Side-chain swaps in a minibinder against TsaE

The target was the tRNA threonylcarbamoyladenosine biosynthesis protein TsaE from Gemmatimonadota.

Target sequence: MISLLDEAGLAGRALEFGRTLASGDVVWLEGELGAGKTTFVKALVQGLGVTTPATSPTYGLVHHYDAPGGPVYHVDCFRLRTPEEARDLDWETLCTGAALLIEWPERAGAWAPRASRRVLLAHTANPDVRRVEFV

Starting minibinder, 86 residues: GLLTEEDAEDVLDEMDGLIDDYLDELLAATDDEDEKEMYRDMAEDLKRMLKKMAEEFLAEGEYTKEVLEKNSKDMFKDFKEKVGPQ

Predicted starting complex, target first:
């Protein structure tokens, strides 16, 4: 499903998408830098019932949200220098939460869990509109 | 106005300056040589991403300078959130 959405529409759709996630879902968030993936995540987790800011046990890579259905993990692989740096993450535990959200999964190589849900964000010729595709 | 090659060059030159200024901030915030090398590599990666985006926008022929500027600034903003001194 492809939609062309402004910022408010994107937030609303992300919230709705979050409501559809179930335990064991792995979401790959794909798209170029600046396409709105991190903002999409913030609205998405509200759909899972998150009301508090993320916490991180280690700086910058894994973000932990508390949701009624269990922890929601957001892993941002942008800063990974090699796929081997993703080897040290506890992927088994990260997959046990209410959802696992991964930005830049390709930078984690084979270590990133296979997606059950994929979201692609892209620019359009309108600077206020993004293209979002739910695969 | 549709985006011209001159427009794209102007936007990329401006962004290169902003990225270089931010890189100076990152380098000043650390004494770790491995971290400095990482920051230099990431700044160069950002410049390549911007150039690729500008080339794609030019090739597709439906984008304006304003769209390239907005998306370039969004890309840099996201970069700063992901690559920060701390």
């Amino acid at each position: 499903m492809i939609s062309l959405l402004d910022e408010a529409g994107l937030a609303g759709r992300a919230l709705e998408f979050g409501r559809t996630l179930a335990s064991g879902d792995v979401v790959w968030l794909e798209g170029e830098l600046g396409a709105g993936k991190t903002t999409f995540v913030k609205a998405l987790v509200q759909g899972l019932g998150v009301t508090t800011p993320a916490t991180s046990p280690t700086y910058g890579l894994v973000h932990h949200y508390d949701a009624p259905g269990g922890p929601v993990y957001h892993v941002d692989c942008f800063r990974l220098r090699t796929p081997e740096e993703a080897r040290d993450l506890d992927w088994e535990t990260l997959c046990t939460g209410a959802a696992l959200l991964i930005e830049w999964p390709e930078r984690a190589g084979a270590w990133a869990p296979r997606a059950s849900r994929r979201v692609l964000l892209a620019h359009t010729a309108n600077p206020d509109v993004r293209r979002v595709e739910f695969v | 106005g549709l985006l011209t090659e001159e427009d794209a060059e102007d936007v990329l030159d401006e962004m290169d300056g902003l990225i270089d200024d931010y890189l100076d901030e990152l380098l000043a915030a650390t004494d770790d040589e491995d971290e400095k090398e990482m920051y230099r590599d990431m700044a160069e990666d950002l410049k390549r991403m911007l150039k690729k985006m500008a080339e794609e926008f030019l090739a597709e022929g439906e984008y304006t300078k304003e769209v390239l500027e907005k998306n370039s600034k969004d890309m840099f903003k996201d970069f700063k959130e992901k690559v920060g001194p701390q």

No experiment stands behind the structures or binding outcomes described here; all are computed predictions.

The first mutant was D74N, in the binder's third helix, where D74 formed a salt bridge with target R130. Predicted binding was essentially unchanged, and the starting design stayed. N74 only grazed target G34 and R130, but binder K70 paired with target D128 and no longer sat near the like charge of R130, which may have offset the lost bridge.

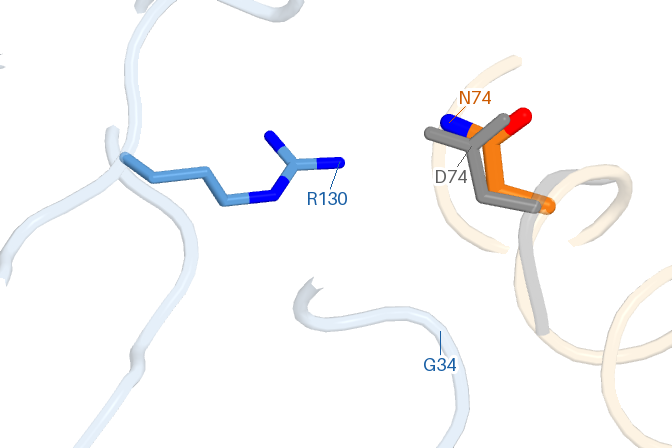
D74N beside target G34 and R130, with the old side chain in gray, the new one in orange and target residues in blue. The close-ups each come from a single predicted structure, whose polar contacts are dashed; the text counts only contacts that most of the models share.

V83K replaced a third-helix valine that rested against target F78. The swap was predicted to weaken binding greatly and was dropped. K83 found no lasting partner, suggesting that a compact nonpolar group suited this aromatic surface much better than a flexible, charged one.

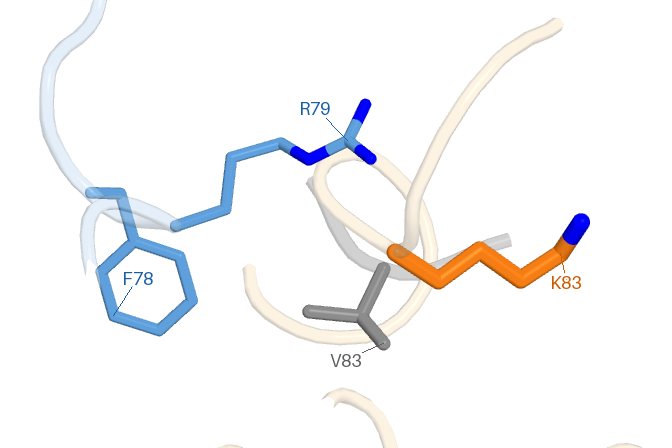
V83K with target F78 and R79.

D78E lengthened a third-helix aspartate that lay against target L33 and G34 and hydrogen-bonded to the G34 backbone. The mutant was about level by the score and was not kept. E78 preserved these contacts, which probably explained the tie, although it came near the negative charge of target E103.

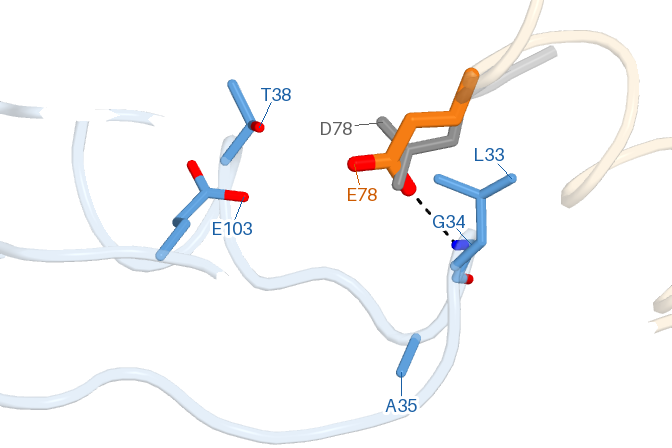
D78E among target L33, G34, A35, T38 and E103.

F79I removed a third-helix aromatic ring that touched target L33 and F78. Predicted binding was reduced, so F79 stayed. I79 still reached both residues, but binder M42 and V83 lost contact with target F78, while binder V83 met target R79 and binder M38 shifted from target R81 to R79. The larger ring may have organized the packing around it.

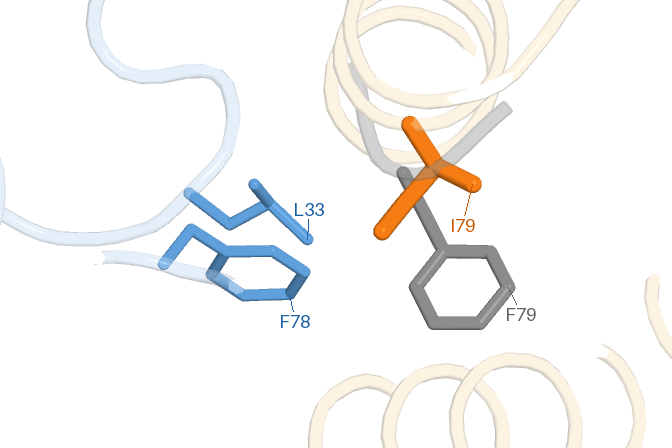
F79I with target L33 and F78.

V67I enlarged a third-helix valine seated on target A125 and P127. It was inferior by the score and was set aside. I67 retained only the P127 contact, so the extra carbon perhaps fitted poorly against this target loop.

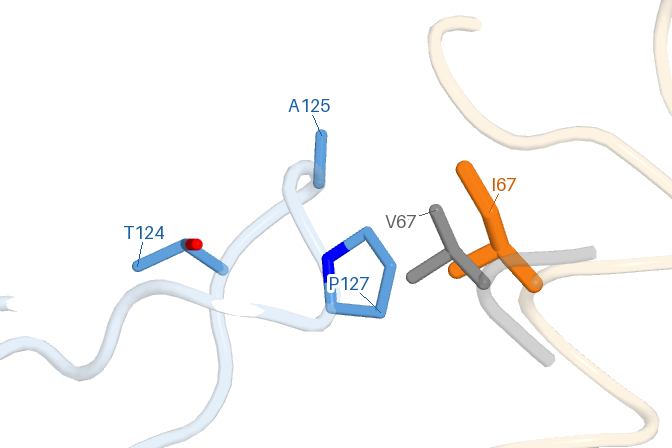
V67I beside target T124, A125 and P127.

Y63T changed a binder loop tyrosine that covered target T124 and A125. The swap was predicted to destabilize the complex and was rejected. T63 reached A125 alone, probably because threonine was too short to span the same surface.

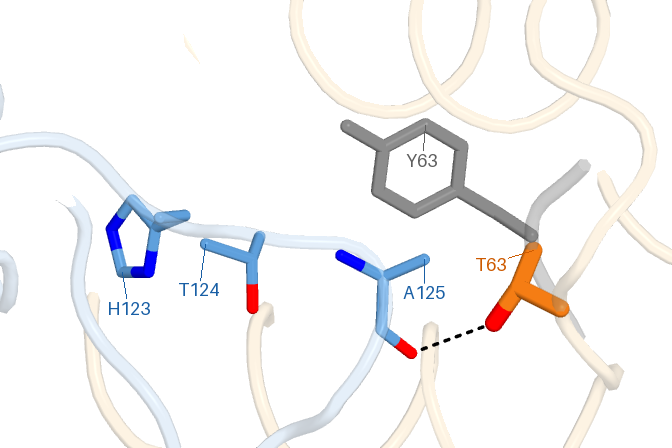
Y63T near target H123, T124 and A125.

In the binder's second helix, M42H replaced a methionine that leaned on target F78 and R79. Predicted binding hardly moved, and methionine was retained. H42 lost F78 but stayed against R79 and hydrogen-bonded to its backbone, possibly an even exchange of minor contacts.

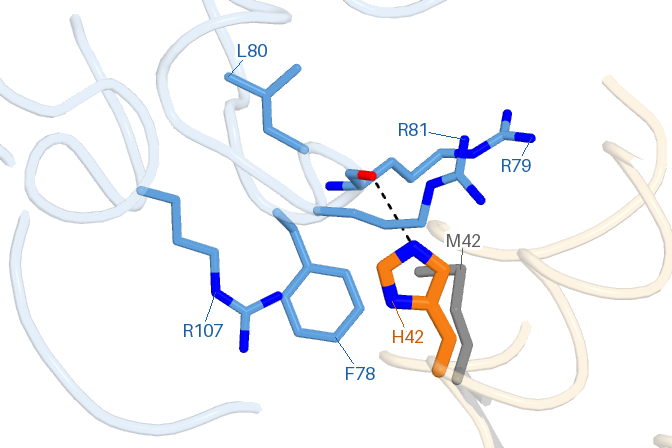
M42H with target F78, R79, L80, R81 and R107.

M42A cut the same methionine, with its contacts to target F78 and R79, back to a methyl group. This mutant also roughly tied with the best design so far and was not adopted. A42 made no persistent target contact, which implied that the position contributed little despite lying at the interface.

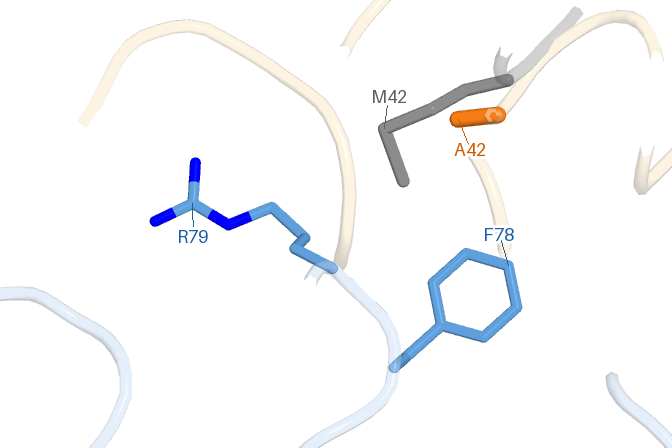
M42A with target F78 and R79.

K82E reversed the charge of a third-helix lysine that lay along target L33 and F78 and formed salt bridges with target D76 and E103. Predicted binding was sharply reduced, and the lysine stayed. E82 still touched F78, but lost L33 and placed its carboxylate near both acidic residues. Attraction had most likely become repulsion.

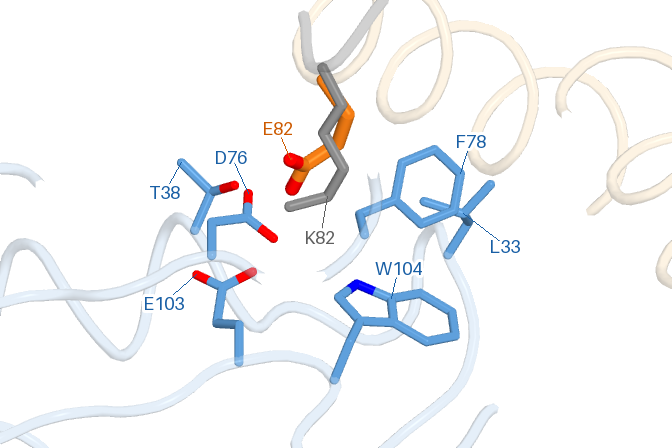
K82E among target L33, T38, D76, F78, E103 and W104.

D78M put a nonpolar side chain in place of the binder aspartate that contacted target L33 and G34 and accepted a hydrogen bond from the G34 backbone. Predicted binding was about the same, so D78 remained. M78 held both packing contacts without the hydrogen bond. Together with D78E, this suggested that covering the spot was enough, with or without a charge.

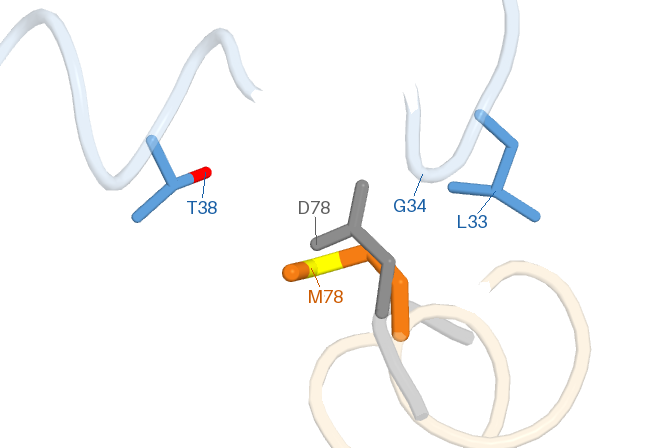
D78M beside target L33, G34 and T38.

F57Y added a hydroxyl to a second-helix phenylalanine that sat against target H123. The swap was predicted to strengthen binding, and this mutant became the best design so far. Y57 itself only brushed target H123 and T124. However, binder N71 gained a hydrogen bond to the target T124 backbone, and binder K70 was no longer close to target R130. The benefit may therefore have been indirect.

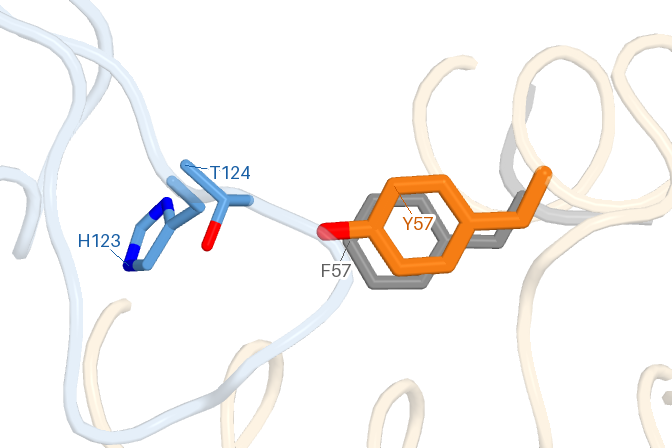
F57Y with target H123 and T124.

Y57L then exchanged that tyrosine, with its light contact to target H123 and T124, for leucine. The mutant was inferior by the score, and Y57 was carried forward. L57 had no stable contact with the target. Binder N71 lost its new hydrogen bond, binder D41 its salt bridge to target R81, and binder K82 its backbone hydrogen bond to target R79. Like charges also drew together, binder E56 with target E32 and binder K70 with target R130. Tyrosine seemed to seat the binder better than either phenylalanine or leucine.

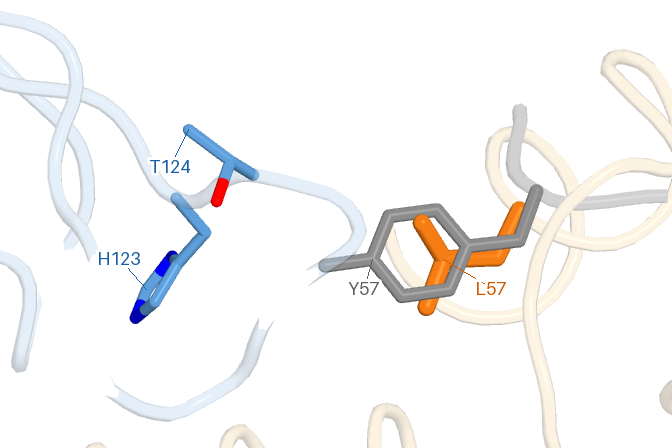
Y57L with target H123 and T124.

D45E extended a second-helix aspartate that formed a salt bridge with target R107. Predicted binding was improved, and E45 joined Y57 in the best design so far. Glutamate made the same bridge, so the contacts alone did not explain the gain. Its longer reach may have allowed a more relaxed geometry.

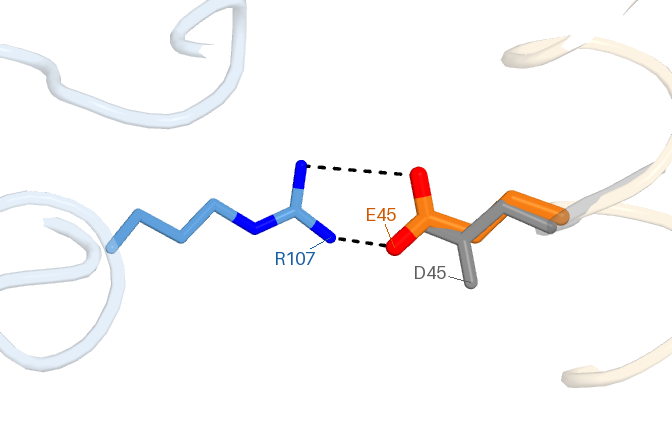
D45E with target R107.

G84Y placed a large ring on a binder loop glycine that only skimmed target R79. Predicted binding was effectively unchanged, and glycine stayed. Y84 hydrogen-bonded to R79 through its own backbone, and the ring apparently added little.

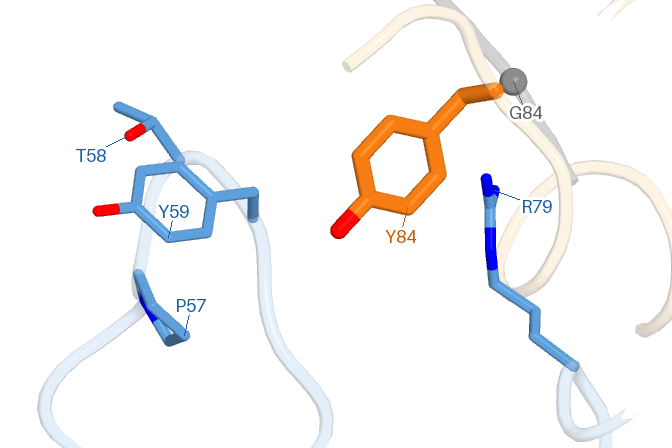
G84Y near target P57, T58, Y59 and R79.

M53K introduced a positive charge in the second helix, where methionine had made glancing contact with target E32 and H123. It was neither superior nor inferior by the score and was left out. K53 formed a salt bridge with E32, while binder K82 gained a hydrogen bond to target T38 and lost its backbone bond to target R79. The cost of stripping water from the charges may have cancelled the value of the new bridge.

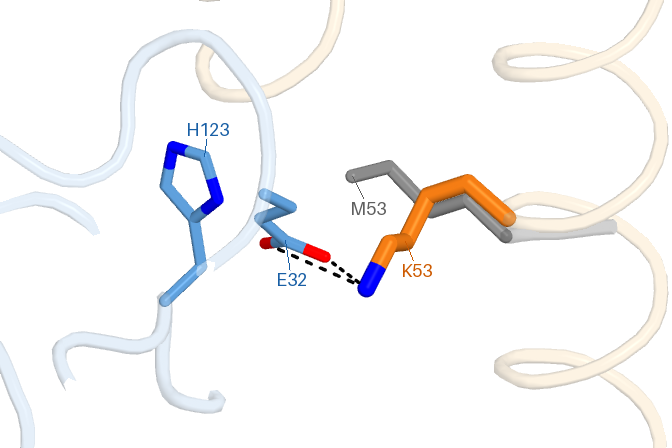
M53K beside target E32 and H123.

M38F replaced a second-helix methionine that rested on target R79 and R81. The swap was predicted to stabilize the complex and was kept. F38 touched the same arginines, and the backbone of binder V83 gained a hydrogen bond to target R79, while binder M42 lost contact with that residue. A flat, rigid ring plausibly gave the arginines a better surface than flexible methionine did.

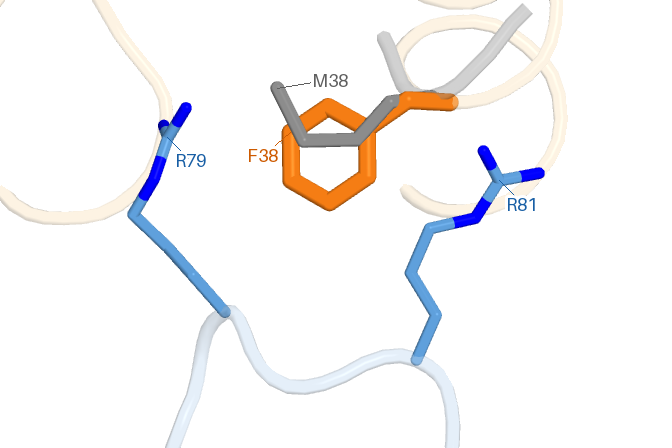
M38F with target R79 and R81.

The best design overall carried M38F, D45E and F57Y. It was far superior to the starting design by the score, and its interface was predicted with confidence.

Final sequence: GLLTEEDAEDVLDEMDGLIDDYLDELLAATDDEDEKEFYRDMAEELKRMLKKMAEEYLAEGEYTKEVLEKNSKDMFKDFKEKVGPQ

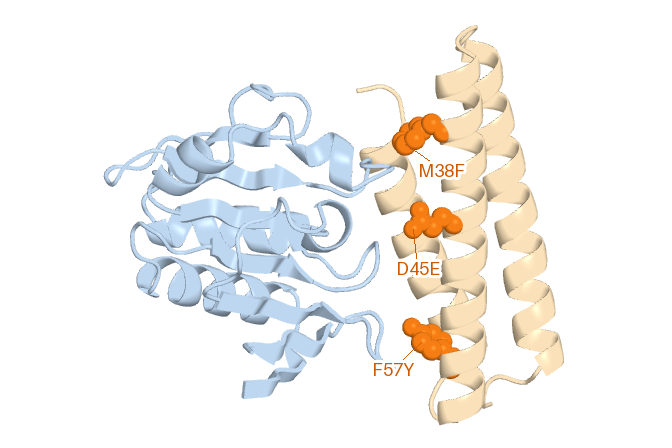
The whole final complex, with the target in pale blue, the binder in pale orange and the side chains changed by M38F, D45E and F57Y as orange spheres.

Against this target, the predictions favored a binder with a positive charge at position 82, facing target D76 and E103, and nonpolar packing around target L33 and F78, supplied by an aromatic ring at 79 and a compact valine at 83. Binder M49 and M75 also touched this patch but were never varied. Along the target loop from H123 to P127, the preferred binder residues were tyrosines at 57 and 63 and valine at 67, with the untested N71 bonding to the target backbone. The target's arginines were best met by phenylalanine at binder position 38, against R79 and R81, and glutamate at 45, against R107.

Binder positions 42, 53, 74, 78 and 84 tolerated the swaps tried, and even a new salt bridge or hydrogen bond there brought no clear predicted gain. The changes most strongly disfavored were an acid at 82 and a lysine at 83, followed by smaller, nonaromatic side chains at 57, 63 or 79 and added bulk at 67.